Designing a minibinder against a CinA C-terminal domain-containing protein

The target, from Sphingomonadales: MVRDLDLDDLVAQLLRAASARDLRIGTAESCSGGMIASLLTDVEGLGHVFERGFVTYSDEAKIEMLGIAPALIEENGAVSAAVARAMVTGALAASGADLALAITGFAGPAGAEDEEGLVYLAALRGARMETLELHLGAAGRDAVRRRSACEGIRLMLRLIGEE

The 81-residue starting binder: EKITERLGFPDTEEGLREAAKEIKRTARYYASTRERNLEIARNSDDPEVKEKAERLAERAGRAMVVYAELFMEALEELASR

The site spans the target's helices and loops from Ile63 to Ser95 and the strands and turn from Leu124 to Thr131, with Arg158 nearby. Every structure and binding outcome here is computed rather than measured. Each trial mutates the baseline, the best binder so far.

1. Binder Arg6 lies against target Glu130 and hydrogen-bonds to Thr131 through its backbone, while binder Glu22 forms a salt bridge with target Arg85. Would R6G/E22N give stronger or weaker predicted binding? Far weaker. The binder shifts, leaving Gly6 grazing target Thr89 and Asn22 against target Pro70. Removing two anchors together probably unseats it.

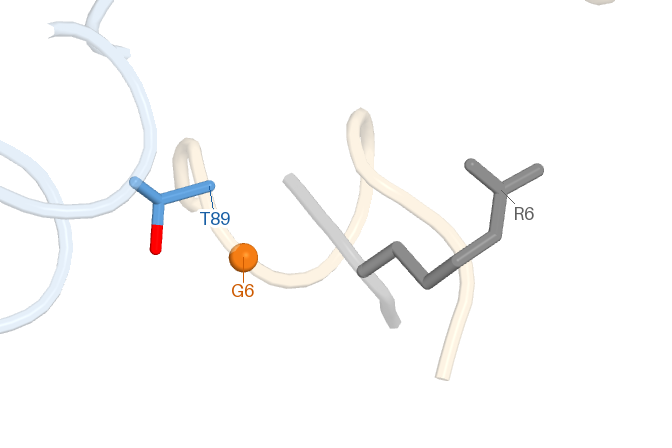
R6G near target Thr89, with the old binder laid onto the new pose, the old side chain gray, the new orange and the target blue. The close-ups each come from a single predicted structure, whose polar contacts are dashed; the text counts only contacts that most of the models share.

2. Binder Arg25 forms a salt bridge with target Glu75, and binder Arg55 has no lasting contact. True or false: R25L/R55E is predicted to outperform the baseline. False, the two roughly tie. Neither new residue holds onto the target, so this salt bridge appears dispensable.

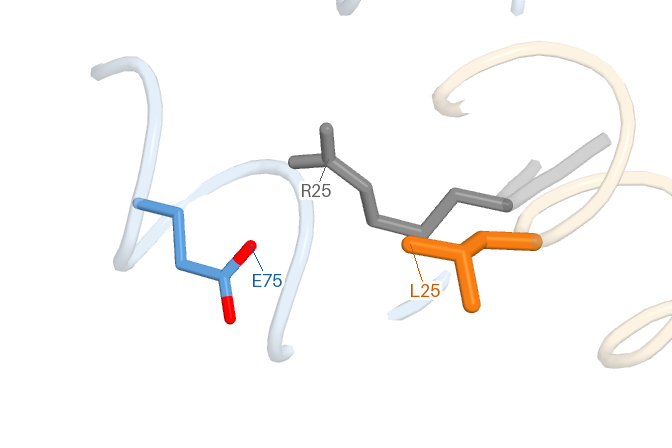
R25L with target Glu75.

3. Binder Glu1 sits near the like-charged target Glu130, and binder Glu69 rests on target Ala127. Is E1R/E69T a predicted upgrade? Yes, and it becomes the baseline. Arg1 pairs with Glu130, though it also nears the positive target Arg158. Thr69 still rests on Ala127, and binder Tyr67 gains a hydrogen bond to target Ala86's backbone. Shedding negative charge may help, but neither mutation can be credited alone.

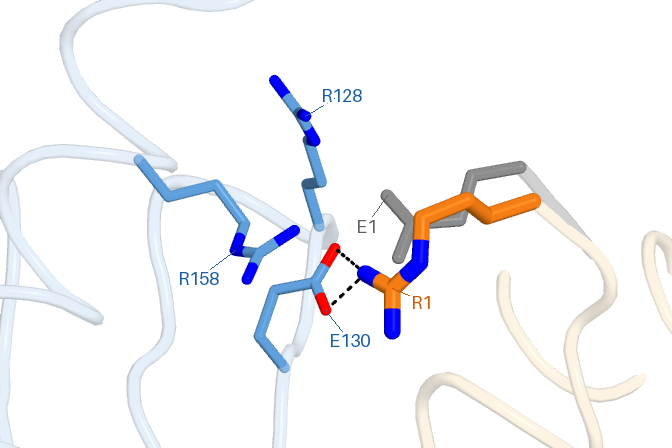
E1R with target Arg128, Glu130 and Arg158.

4. Binder Glu5 grazes target Thr131, and binder Phe9 lies against target Arg85. With E5A/F9Y, would you expect a stronger or weaker binder? Weaker, by the prediction. Ala5 still grazes Thr131, and Tyr9 keeps the packing while adding a hydrogen bond to Arg85. These contacts do not explain the decline.

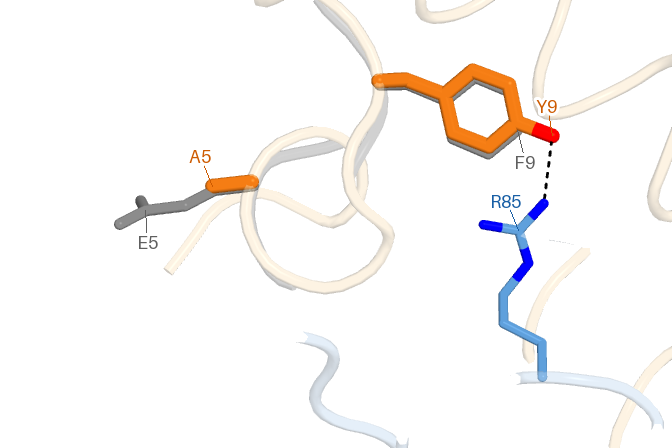
F9Y and E5A with target Arg85.

5. Binder Tyr30 only brushes target Gly67, Ala86 and Thr89, and binder Met72 has no lasting contact. True or false: Y30Q/M72K should beat the baseline in modelled binding. True, and both mutations are carried forward. Gln30 hydrogen-bonds to Gly67's backbone, while Lys72 stays clear of the target. Binder Glu22 gains packing on target Ala82, though binder Tyr67 loses its hydrogen bond and binder Leu70 loosens from target Met129. An amide may suit the exposed backbone better than a ring, but Lys72 could contribute indirectly.

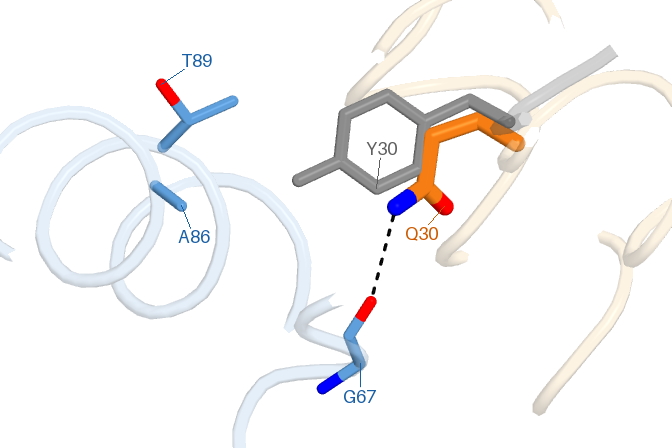
Y30Q with target Gly67, Ala86 and Thr89.

6. Binder Arg59 hydrogen-bonds to the backbone of target Glu64 and Met65 and lies across Ala93 and Ala94. Binder Val66 sits on target Thr89 and Leu124. Is R59Q/V66F an upgrade in predicted binding? No, it is a large downgrade. Gln59 keeps only the packing, Phe66 spreads onto target Ala127 and Met129, and binder Arg62 loses its bond to target Ser95. The wider ring apparently cannot compensate for the lost bonds, and may itself crowd the interface.

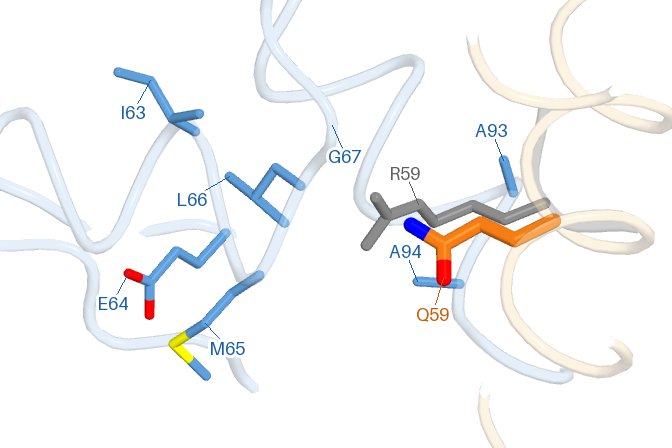
R59Q with target Ile63 through Gly67, Ala93 and Ala94.

7. Binder Arg1 pairs with target Glu130, and binder Thr69 rests on target Ala127. Would R1Q/T69I strengthen or weaken predicted binding? Neither; it is comparable to before. Gln1 hardly reaches Glu130, and Ile69 keeps the Ala127 contact. The terminal salt bridge seems to matter little, unless isoleucine offsets its loss.

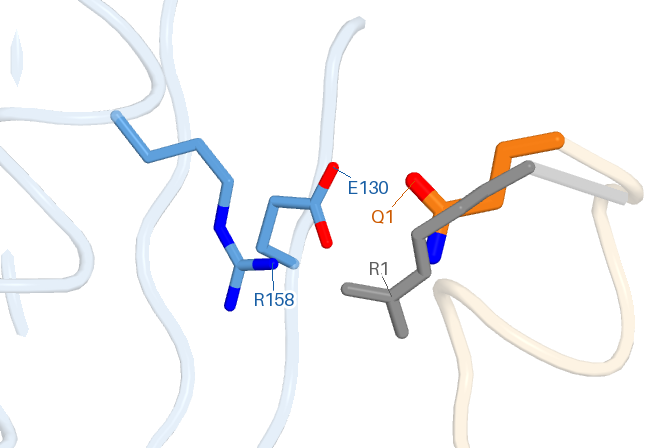
R1Q with target Glu130 and Arg158.

8. Binder Leu7 nestles against target Arg85 and Met129, with backbone hydrogen bonds to Arg85 and Thr131. Binder Val66 covers target Thr89 and Leu124. True or false: L7Y/V66G is predicted to outperform the baseline. False, it falls far short. No reliable bound arrangement emerges. Tyrosine may be too bulky, while glycine removes packing and tends to destabilize helices.

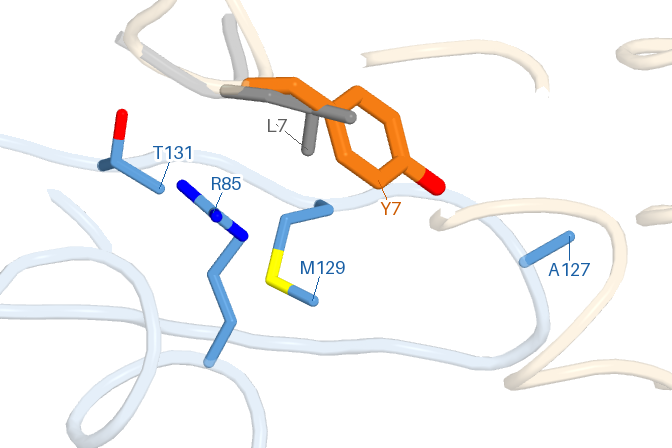
L7Y with target Arg85, Ala127, Met129 and Thr131.

9. Binder Arg6 lies along target Glu130 and Thr131. Binder Arg62 rests on target Ala93 and hydrogen-bonds to the backbone of Ala93 and Ser95. Is R6Y/R62Q a predicted upgrade? No, it is a steep downgrade. The model cannot place the binder with confidence. Glutamine may be too short to replace Arg62's bonds, or a ring may fit position 6 poorly.

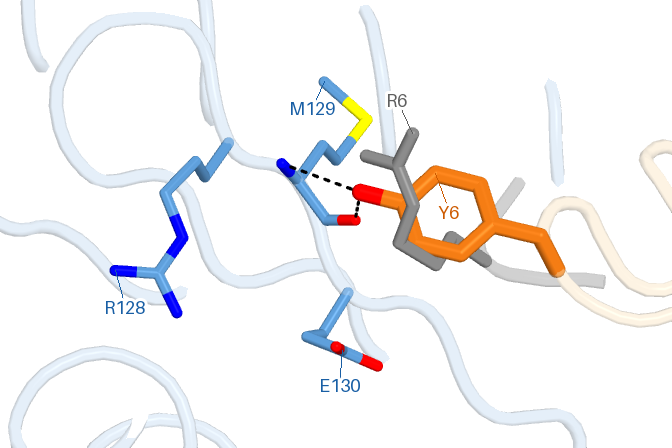
R6Y with target Arg128, Met129 and Glu130.

10. Binder Arg59 and Arg62 both lie on target Ala93 and hydrogen-bond to the target's backbone. Would R59M/R62K make a stronger or weaker binder in the model? Weaker. Met59 touches target Leu66, Ala93 and Ala94, and Lys62 stays on Ala93, but their hydrogen bonds disappear, as does binder Gln30's. Binder Tyr29 moves from target Pro70 to Ala71, Leu72 and Glu75. Length and charge seem insufficient without arginine's branched hydrogen-bonding tip.

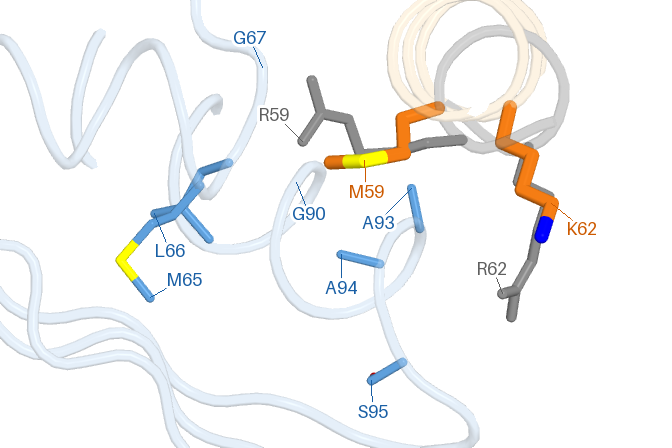
R59M and R62K with target Met65 through Gly67, Gly90 and Ala93 through Ser95.

11. The same binder arginines reach the backbone of target Glu64, Met65, Ala93 and Ser95. True or false: R59I/R62V is expected to bind better than the baseline. False, it is predicted to do much worse. Both residues still touch Ala93 but make no hydrogen bonds, and binder Leu7 loses its packing on target Arg85. These short, branched side chains cannot donate hydrogen bonds and also favor helices less, which may deepen the loss.

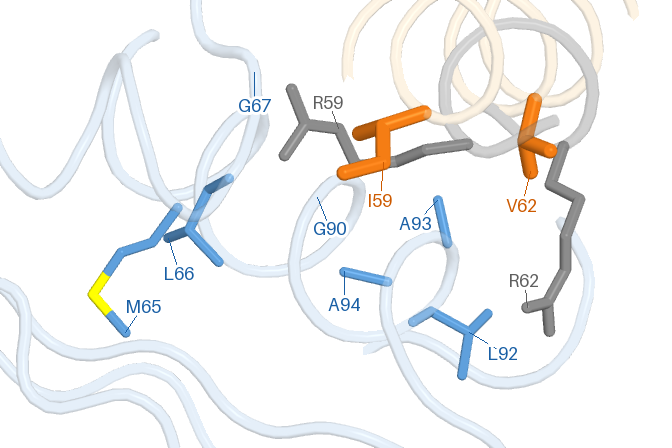
R59I and R62V with target Met65 through Gly67, Gly90 and Leu92 through Ala94.

12. Binder Arg6 rests on target Glu130 and bonds to Thr131, while binder Ser32 has no lasting contact. Is R6Q/S32E a predicted upgrade? No, it is a sideways move. Gln6 keeps the Thr131 bonds and adds one to target Met129's backbone, while Glu32 stays free. Position 6 apparently needs no positive charge.

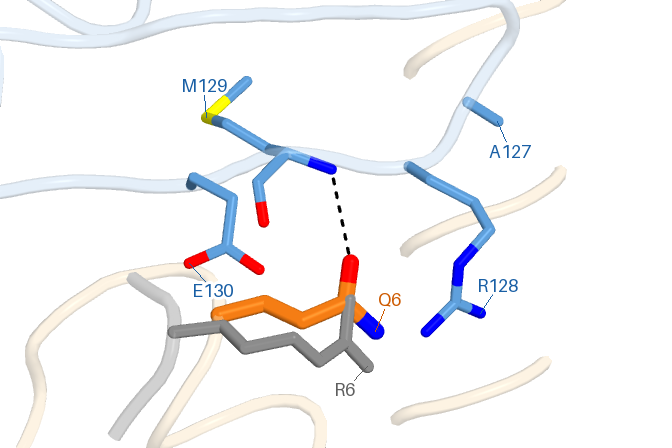
R6Q with target Ala127 through Glu130.

13. Binder Glu22 touches target Ala82 and pairs with Arg85, and binder Leu70 skims target Ala127 and Met129. Would E22Q/L70E give stronger or weaker predicted binding? Much weaker. Gln22 hydrogen-bonds to Arg85 and touches target Leu72, while Glu70 takes over the salt bridge. Relocating the charge may fail because it places a carboxylate beside a nonpolar patch.

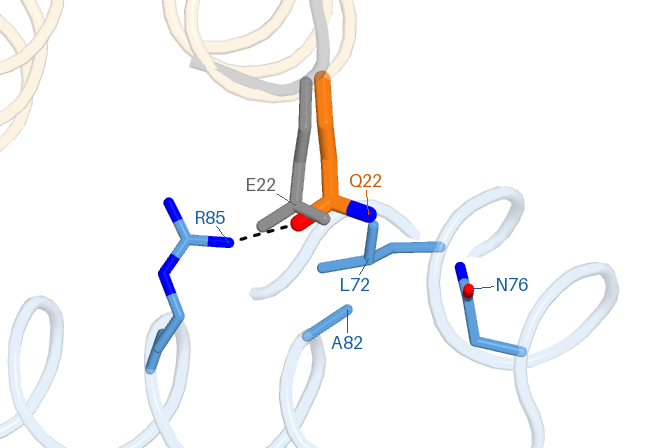
E22Q with target Leu72, Asn76, Ala82 and Arg85.

14. Binder Arg6 lines target Glu130 and Thr131, and binder Glu22 pairs with target Arg85. True or false: R6I/E22F would outperform the baseline in the prediction. False, it trails badly. Ile6 leans on target Met129, Phe22 covers target Leu72, Ala82 and Arg85, and binder Gly8 loses its bond to Thr131. Nonpolar contact seems a poor substitute for the salt bridge and lost backbone bonding.

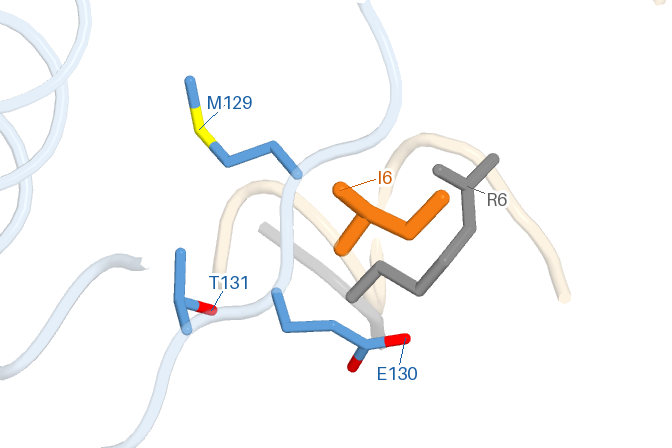
R6I with target Met129, Glu130 and Thr131.

15. Binder Arg6 and Gly8 both hydrogen-bond to target Thr131 through their backbones. Is R6K/G8H an upgrade in computed binding? No, it comes out about level. Lys6 keeps a backbone bond to Thr131 and lies on target Glu130. His8 trades glycine's bond for packing on Thr131 and a hydrogen bond to target Glu133, plausibly an even exchange.

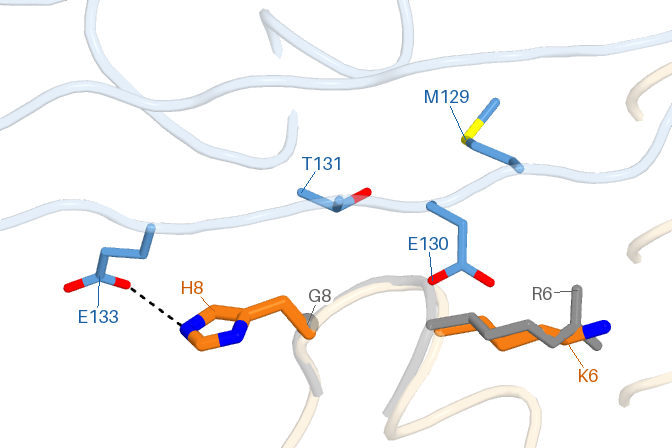
R6K and G8H with target Met129, Glu130, Thr131 and Glu133.

16. Binder Arg1 pairs with target Glu130 near Arg158, and binder Asp11 has no lasting contact. Would R1E/D11P leave predicted binding stronger or weaker? Neither; it is much as before. Glu1 again faces a like charge, and Pro11 stays off the target. This hints that trial 3's gain owes more to E69T, although Pro11 could mask a cost.

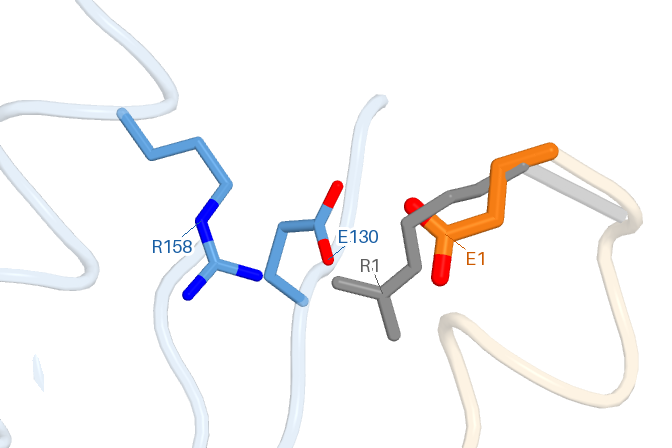
R1E with target Glu130 and Arg158.

17. Binder Tyr67 lies on target Thr89, and binder Leu70 skims target Ala127 and Met129. True or false: Y67V/L70V is predicted to beat the baseline. False, it underperforms. Val70 settles on target Leu124, Ala127 and Met129, but Val67 scarcely reaches Thr89. Binder Val66 loses target Leu124, and binder Leu7 loses its packing on target Arg85. The local gain probably costs too much packing nearby.

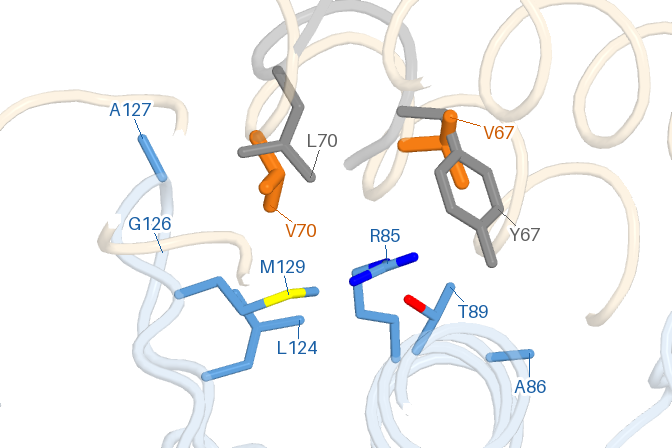
L70V and Y67V with target Arg85, Ala86, Thr89, Leu124, Gly126, Ala127 and Met129.

18. Binder Arg6 lies along target Glu130 and Thr131, and binder Val66 sits on target Thr89 and Leu124. Is R6T/V66Q a predicted upgrade? No, it is a major downgrade. Thr6 keeps the Thr131 bonds but leaves Glu130, and Gln66 loses Leu124. Binder Arg1's salt bridge and binder Arg62's bond to target Ser95 also go. A polar amide probably suits the nonpolar patch poorly, though Thr6 may share the blame.

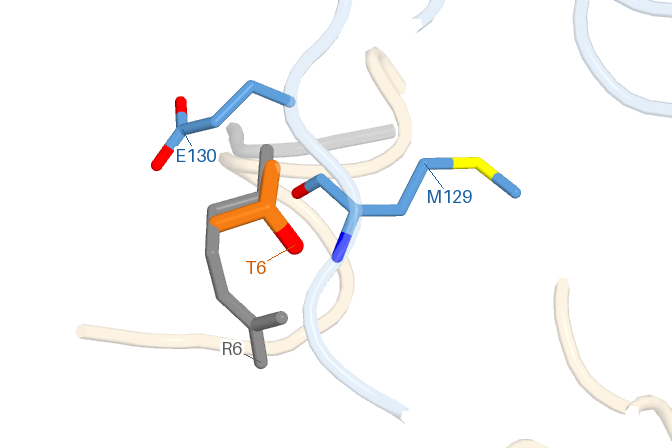
R6T with target Met129 and Glu130.

The best design overall comes from trial 5 and carries E1R/Y30Q/E69T/M72K. It is predicted to bind better than the start, with a confidently modelled interface.

Its sequence: RKITERLGFPDTEEGLREAAKEIKRTARYQASTRERNLEIARNSDDPEVKEKAERLAERAGRAMVVYATLFKEALEELASR

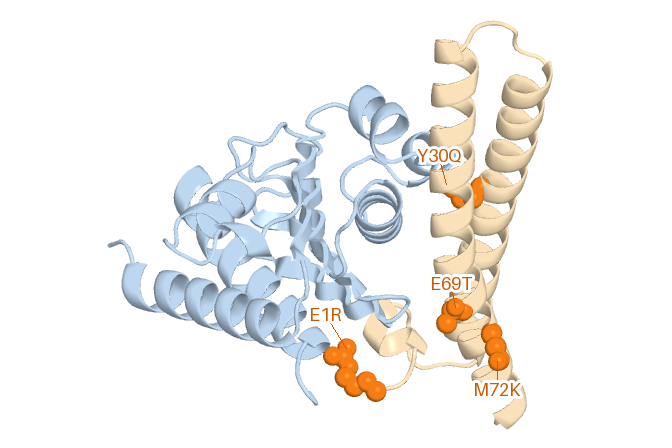
The final complex, with the target pale blue, the binder pale orange and side chains that differ from the start as orange spheres.

The predictions favor a binder whose residues 6 to 8 hydrogen-bond to target Thr131, with a long, flexible polar residue at 6 (arginine, lysine or glutamine). They favor binder Leu7, Phe9 and the acidic Glu22 around target Arg85. Binder Arg59, Arg62 and Gln30 supply hydrogen bonds to the target's exposed backbone, while the compact, nonpolar Val66 and the aromatic Tyr67 cover target Thr89, with Val66 also reaching Leu124. An uncharged threonine or isoleucine suits binder position 69, and the salt bridges from positions 1 and 25 look optional.

Because mutations come in pairs, individual effects remain inferences. The predictions argue against neutralizing binder Glu22, replacing the arginines at 59 and 62, putting glycine, a ring or an amide at 66, or adding an acid at 70. Extra nonpolar contact is not favored when it displaces these anchors.